Designing a nanobody against a CdiA tRNA nuclease domain

The target is a bacterial tRNA nuclease CdiA C-terminal domain-containing protein.

Target sequence: MRKDMGMIADWWYEDQGSLLELHTGYRNNIKMYLPDFTILTNEGEYEFEETKGWFPPKDYTKIKLALEQYDNPITLIFANLTNCKSNRPQYNRAMRLKPHLETKGGRLILDAGKSIFKPIQFMFEY

Starting nanobody, numbered sequentially along the chain: DVQLQESGGGLVQAGGSLRLSCAASGSTYRPIATGWWRQAPGKEREFVARITSRGTTILADSVKGRFTISIDSAENTLALQMNRLKPEDTAVYYCFAFYRRYYWGQGTQVTVSS

Folding the sequences together gives this model.
Amino acid sequence: MRKDMGMIADWWYEDQGSLLELHTGYRNNIKMYLPDFTILTNEGEYEFEETKGWFPPKDYTKIKLALEQYDNPITLIFANLTNCKSNRPQYNRAMRLKPHLETKGGRLILDAGKSIFKPIQFMFEY
Amino acid sequence: DVQLQESGGGLVQAGGSLRLSCAASGSTYRPIATGWWRQAPGKEREFVARITSRGTTILADSVKGRFTISIDSAENTLALQMNRLKPEDTAVYYCFAFYRRYYWGQGTQVTVSS
Repeated sequence: MRKDMGMIADWWYEDQGSLLELHTGYRNNIKMYLPDFTILTNEGEYEFEETKGWFPPKDYTKIKLALEQYDNPITLIFANLTNCKSNRPQYNRAMRLKPHLETKGGRLILDAGKSIFKPIQFMFEY
Repeated sequence: DVQLQESGGGLVQAGGSLRLSCAASGSTYRPIATGWWRQAPGKEREFVARITSRGTTILADSVKGRFTISIDSAENTLALQMNRLKPEDTAVYYCFAFYRRYYWGQGTQVTVSS
């Protein structure tokens, strides 16, 4: 992957070193969240990307906690999540998360499967 | 090659206060988080507090209302203000900085006498 494009300083896929501690609020209970991608920007800040095919309530809760507890942008990426009857609970859940993602500088991407390049792929291809 | 140095530990009577500091060197990147864990003799390490570079804090329930965590951005130092100390707060306090891996200080002893 091509940090020599000058767009980022470095990146990692499923980097165990980026295992984020999430405090659940009960007796120092700590859950762990491993982002699919960790990005080090040229400005020296870390950002995360998370790809999903299925978005159950537990994944919403995990990402919501991460957004509450960390400053870092998280971008949530679906190949194709539409607002149809079968998807509506997941679609509504993703849309509830959207403003929280954006407040921290991340994005919700519903249709990455329709583009020639996924966001992470766009950043790293040559 | 982040290096952390704690200071400010010591002996204090119950009800008293201490302020711990942690100086970091060796990185130009902002950490994902920085904070404190503690370990009392014969016990597992216990989370105390952490803060992000932009000020989002989490404190353990056992120290909420008594401890305050902060960053002095001008000096790049982490601080833990500990008020109304109890004998149960007696432990070695370790600062940490998280840059995709944890970096730890050597620890500083805090002893609270009754």

Every structure and every effect on binding described here comes from computational prediction, not from measurement.

1. The first candidate changes S to G at position 53, G to L at position 55 and R to L at position 101, and comes out far behind the starting design, our initial reference, in the prediction. In CDR2, L55 gains a backbone hydrogen bond to target D71, but binder T52 and R54 stop packing against that aspartate, and R50 switches its hydrogen bonds. Position 101 in CDR3 only grazes the target either way. Moving a glycine within a tight turn may disturb CDR2, though no single edit can be blamed.

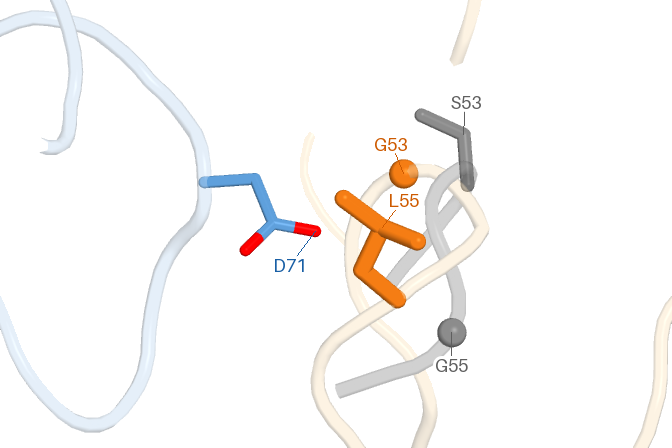
G to L at position 55 and S to G at position 53 near target D71, with old side chains gray, new ones orange and target residues blue. The close-ups each come from a single predicted structure, whose polar contacts are dashed; a bond that most other predictions lack is treated as absent in the text.

2. With Y to L at position 99, in CDR3, the candidate falls behind in the prediction. Both side chains merely brush target Y46, so the contacts do not explain the loss.

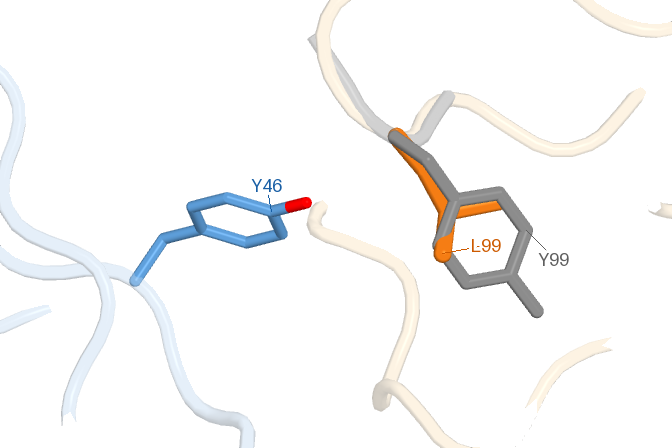
Y to L at position 99 beside target Y46.

3. Combining T to I at position 56, R to V at position 100 and Y to S at position 102 leaves the prediction about level. Lacking a hydroxyl, I56 trades a hydrogen bond to target D71 for packing on Y70. V100 gives up the salt bridge to target D15 and the contact with T38, but stays against W12 and Y46 and adds a backbone hydrogen bond to S18. S102 loses the tyrosine's bond to target E21. Gains and losses may cancel, and the reference stands.

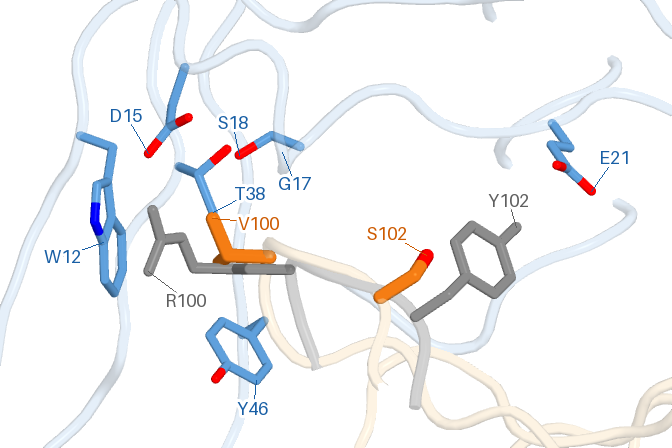
R to V at position 100 and Y to S at position 102, with target W12, D15, S18, E21 and Y46.

4. Next come Y to N at position 29, R to K at position 30 and I to V at position 58, which together come out ahead in the prediction. In CDR1, N29 still touches target G44 but leaves L40, while K30 preserves the backbone bond to G44 and the salt bridge to E45. V58 covers target H23 and Q69 as isoleucine did. Nearby, binder R50 exchanges its bond to the target Q69 backbone for bonds to the E21 backbone, H23 and Q69, while binder R54 and Y102 lose hydrogen bonds. A smaller neighbor at 58 may let R50 settle better, but that is untested. This becomes the reference.

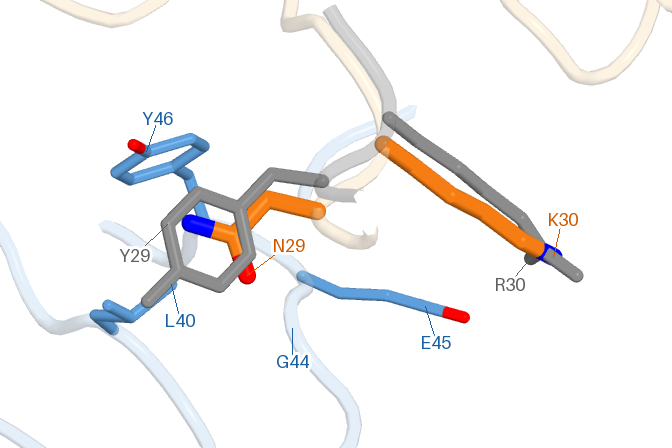
R to K at position 30 and Y to N at position 29, with target L40, G44 and E45.

5. The prediction puts V to T at position 58, R to M at position 100 and Y to K at position 102 far behind the reference. The more polar T58 no longer packs on target Q69, and binder R50 loses its bond to H23. M100 lies along the target's W12, T38 and Y46 but cannot pair with the charge of D15. K102 does form a salt bridge with target E21, yet that does not rescue the combination.

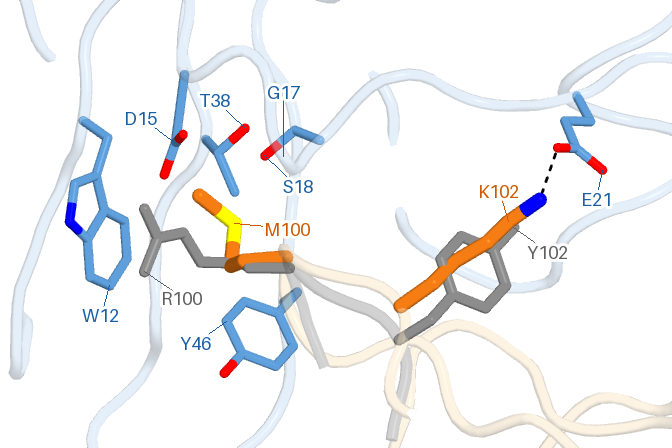
R to M at position 100 and Y to K at position 102, with target W12, D15, E21, T38 and Y46.

6. On its own, R to K at position 100 comes out behind in the prediction. Lysine keeps the salt bridge to target D15 and the packing on W12 and Y46, and the loop adds backbone bonds to G17 and S18, but contact with T38 goes. Charge alone is apparently not enough; arginine's broad, flat guanidinium may fit this aromatic patch better.

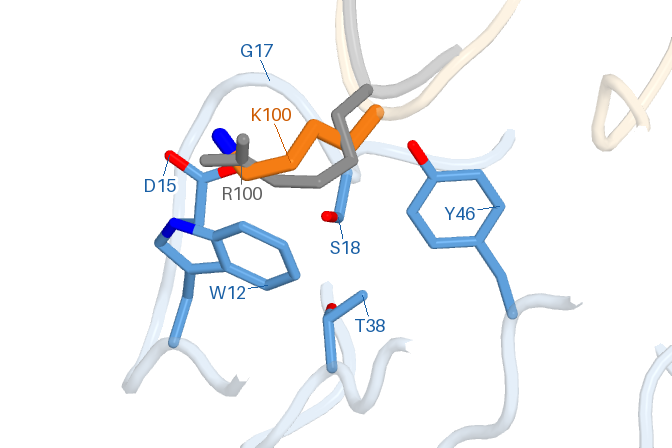
R to K at position 100, with target W12, D15, S18, T38 and Y46.

7. Changing F to S at position 98 also puts the candidate behind in the prediction. The phenyl ring lies over target G17, S18 and L20, whereas serine hardly reaches G17. Binder R100 also slips off target T38, and hydrogen bonds to D71 and E21 reshuffle. The likeliest cost is the lost nonpolar cover.

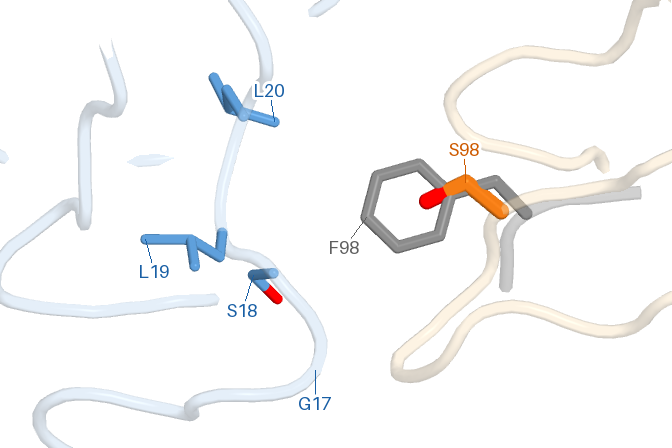
F to S at position 98, with target G17, S18, L19 and L20.

8. A single edit in CDR2, T to S at position 52, comes out ahead in the prediction. Serine still packs on target Y70 and D71, but hydrogen bonds to the Q69 backbone instead of D71. The backbones of binder R54 and G55 now bond to D71, so removing a methyl group seems to let the turn close around the aspartate. The gain comes even though binder K30 loses its salt bridge to target E45. S52 joins the reference.

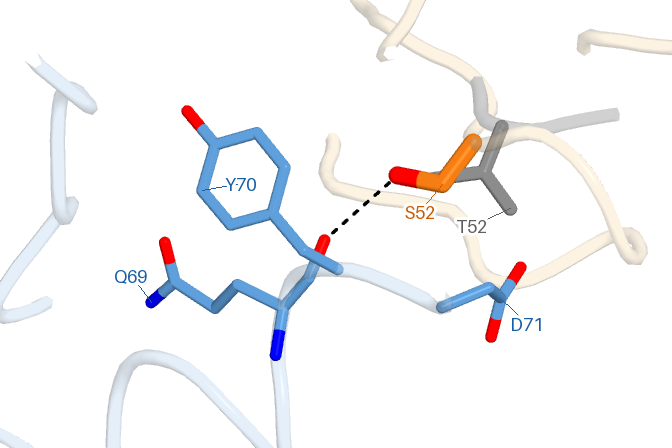
T to S at position 52, with target Q69, Y70 and D71.

9. This candidate carries I to W at position 32, R to L at position 50 and V to H at position 58, and lands far behind in the prediction. No reliable binding arrangement emerges, so only the old contacts can guide us. I32 fits against target Y46, F48 and Y70, where tryptophan may be too large. Leucine cannot supply the hydrogen bonds of R50, and histidine changes the surface facing target H23 and Q69. Any of these could be responsible.

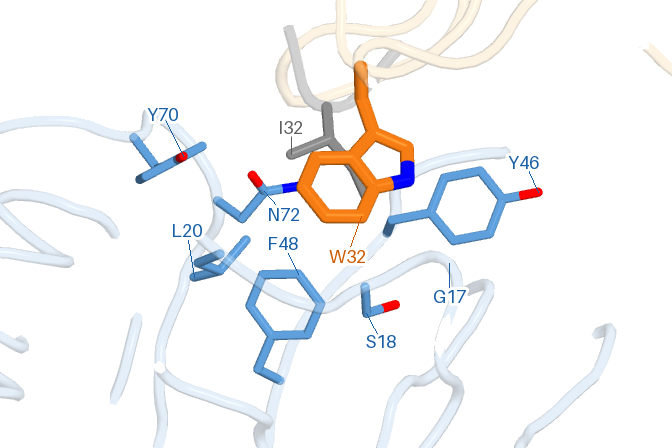
I to W at position 32, with target Y46, F48, Y70 and N72.

10. Three CDR3 edits, F to L at position 98, Y to L at position 99 and R to P at position 101, finish roughly even with the reference in the prediction. L98 only skims the target around L20, L99 makes a backbone bond to Y46, and P101 stays peripheral. Binder I32 and A33 gain packing on target N72 and Y70 respectively, perhaps offsetting the looser fit at 98. None of these edits is kept.

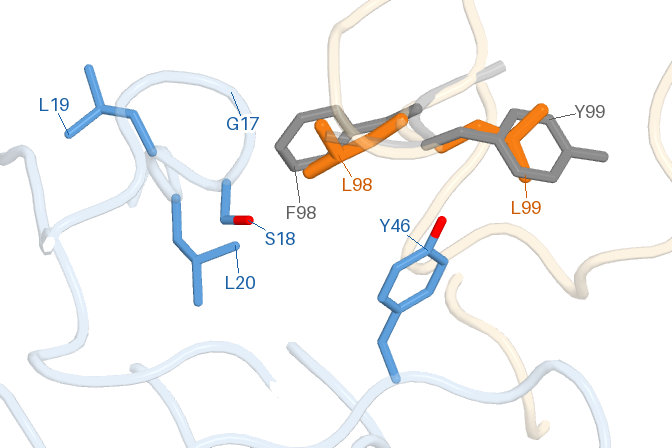
F to L at position 98 and Y to L at position 99, with target G17, S18, L20 and Y46.

11. With N to M at position 29, S to K at position 53 and R to H at position 100, the candidate trails far behind in the prediction. The complex is too uncertain to read contacts from. In the reference, N29 rests on target G44, S53 is at the fringe near D71, and R100 reaches W12, D15, T38 and Y46. A shorter, mostly neutral histidine might serve that patch poorly, but the three effects cannot be separated.

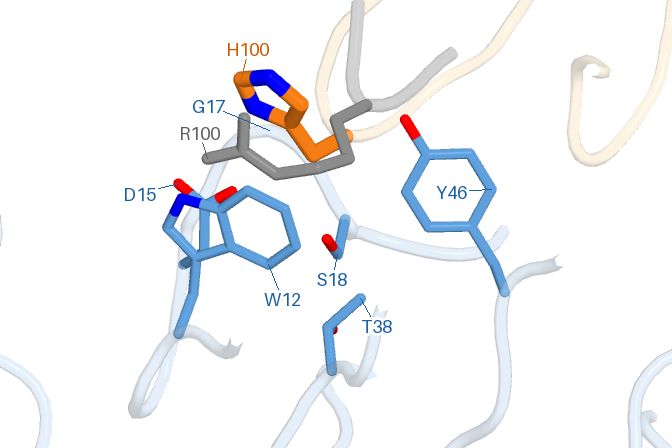
R to H at position 100, with target W12, D15, T38 and Y46.

12. Tried alone, R to V at position 100 comes out behind in the prediction. Valine keeps the packing on target W12 and Y46 but neither reaches T38 nor pairs with D15. Binder Y99 now packs on Y46, which seems insufficient compensation in this version of the loop.

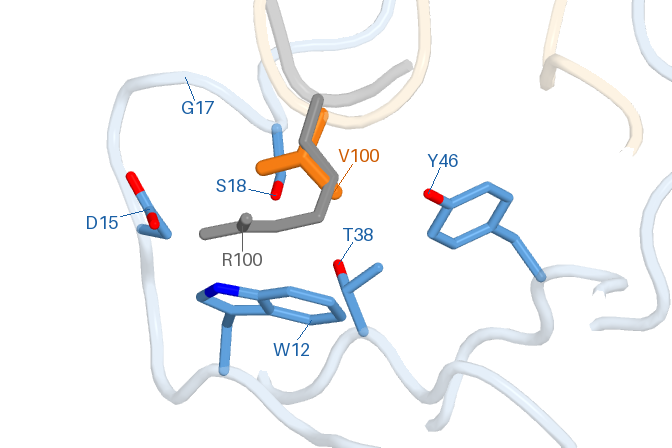
R to V at position 100, with target W12, D15, T38 and Y46.

13. For I to V at position 32, R to I at position 50 and S to T at position 53, the predicted result is far behind the reference. The nanobody docks differently: V32 moves from the target's aromatic cluster to D15 and G17, I50 lies on L40 and Y46, and T53 drifts toward W12. Losing the hydrogen bonds of R50 plausibly removes an anchor, although the smaller residue at 32 could contribute too.

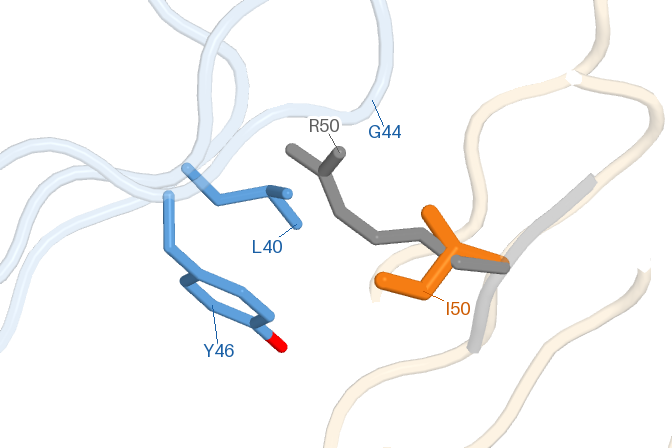
R to I at position 50, with the old binder laid onto the new pose near target L40, G44 and Y46.

14. Taken together, R to V at position 100, R to P at position 101 and Y to R at position 102 come out ahead in the prediction. V100 loses the salt bridge, but packs on target W12, G17 and Y46 and makes a backbone bond to Y46. R102 bonds to the target L19 backbone, where tyrosine only brushed E21. Binder F98 shifts from target G17 toward Y70, while Y99 gains packing on Y46 and I32 on N72. Since valine alone falls behind this same reference, the gain depends on one or both of its companions. P101 scarcely touches the target, but may stiffen the loop in a useful shape. All three edits enter the reference.

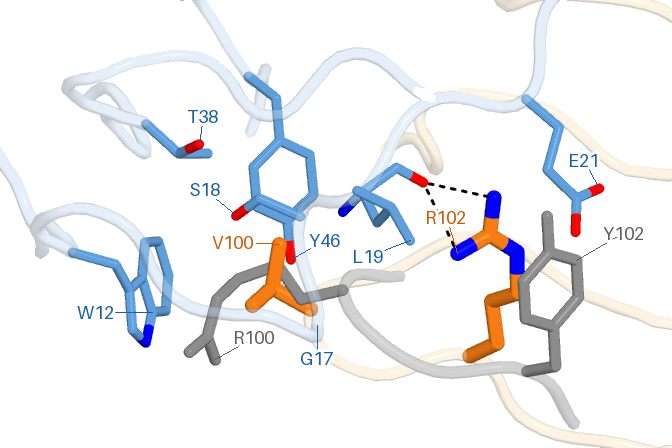
R to V at position 100 and Y to R at position 102, with target W12, G17, L19, E21 and Y46.

15. Introducing N to W at position 29, I to V at position 32 and V to K at position 100 leaves the candidate far behind in the prediction. There is no trustworthy model of the complex. The edits add bulk where N29 meets target L40 and G44, shorten the side chain facing Y46, F48 and Y70, and put a charge where valine packs on W12. Which matters most is unresolved.

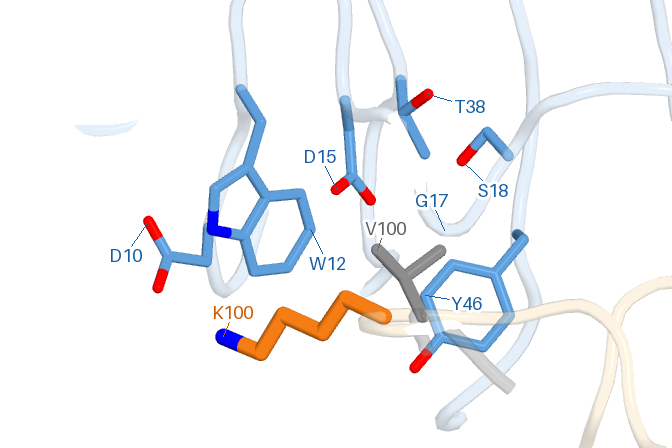
V to K at position 100, with target W12, D15, G17 and Y46.

16. With S to Y at position 53, the prediction stays essentially level. Tyrosine packs on target E45, D71 and N72, where serine made only glancing contact. Covering this polar edge apparently adds little, and S53 stays.

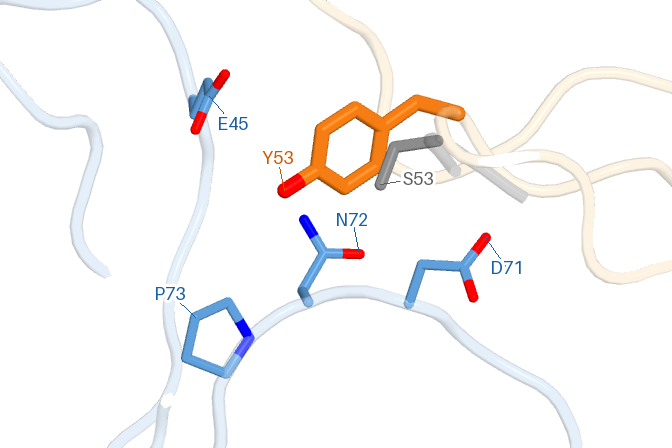
S to Y at position 53, with target E45, D71, N72 and P73.

The best design is candidate 14, which carries N29, K30, S52, V58, V100, P101 and R102. It comes out far ahead of the starting nanobody in the prediction, with a confidently modelled interface.

Final sequence: DVQLQESGGGLVQAGGSLRLSCAASGSTNKPIATGWWRQAPGKEREFVARISSRGTTVLADSVKGRFTISIDSAENTLALQMNRLKPEDTAVYYCFAFYVPRYWGQGTQVTVSS

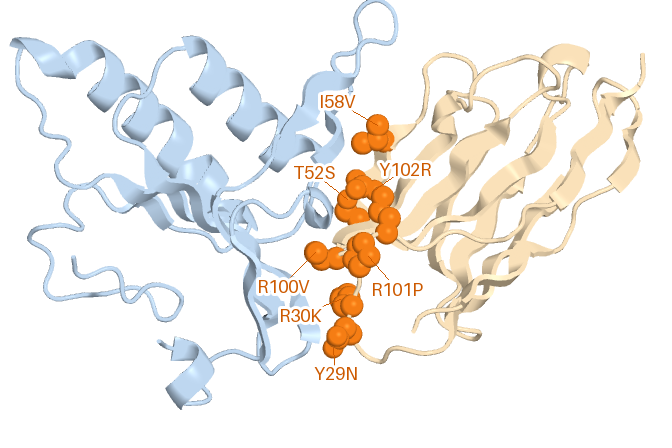
The final complex, with the target pale blue, the binder pale orange and side chains that differ from the start as orange spheres.

The predictions favor a binder that pairs nonpolar packing with well-placed hydrogen bonds. In CDR1, that means isoleucine at 32 against the target's Y46, F48 and Y70, with N29 and K30 along G44 and E45. In CDR2, it means arginine at 50 bonding to target E21, H23, Q69 and Y70, a small serine at 52, and a turn through R54, G55 and T56 that holds target D71. Valine at 58 and framework F47 cover target H23. In CDR3, aromatic residues are preferred at 98, over target L20, and at 99, beside Y46. Position 100 packs on target W12 and Y46, best as arginine in the original loop or as valine when P101 and R102 follow.

The predictions disfavor serine at 98 and, as lone edits, leucine at 99 or lysine or valine at 100. Every candidate that replaces I32 or R50 falls far behind, though always with other edits present. Extra contacts at the rim and added salt bridges bring no dependable predicted gain, and the best design holds the target without a salt bridge to either D15 or E45.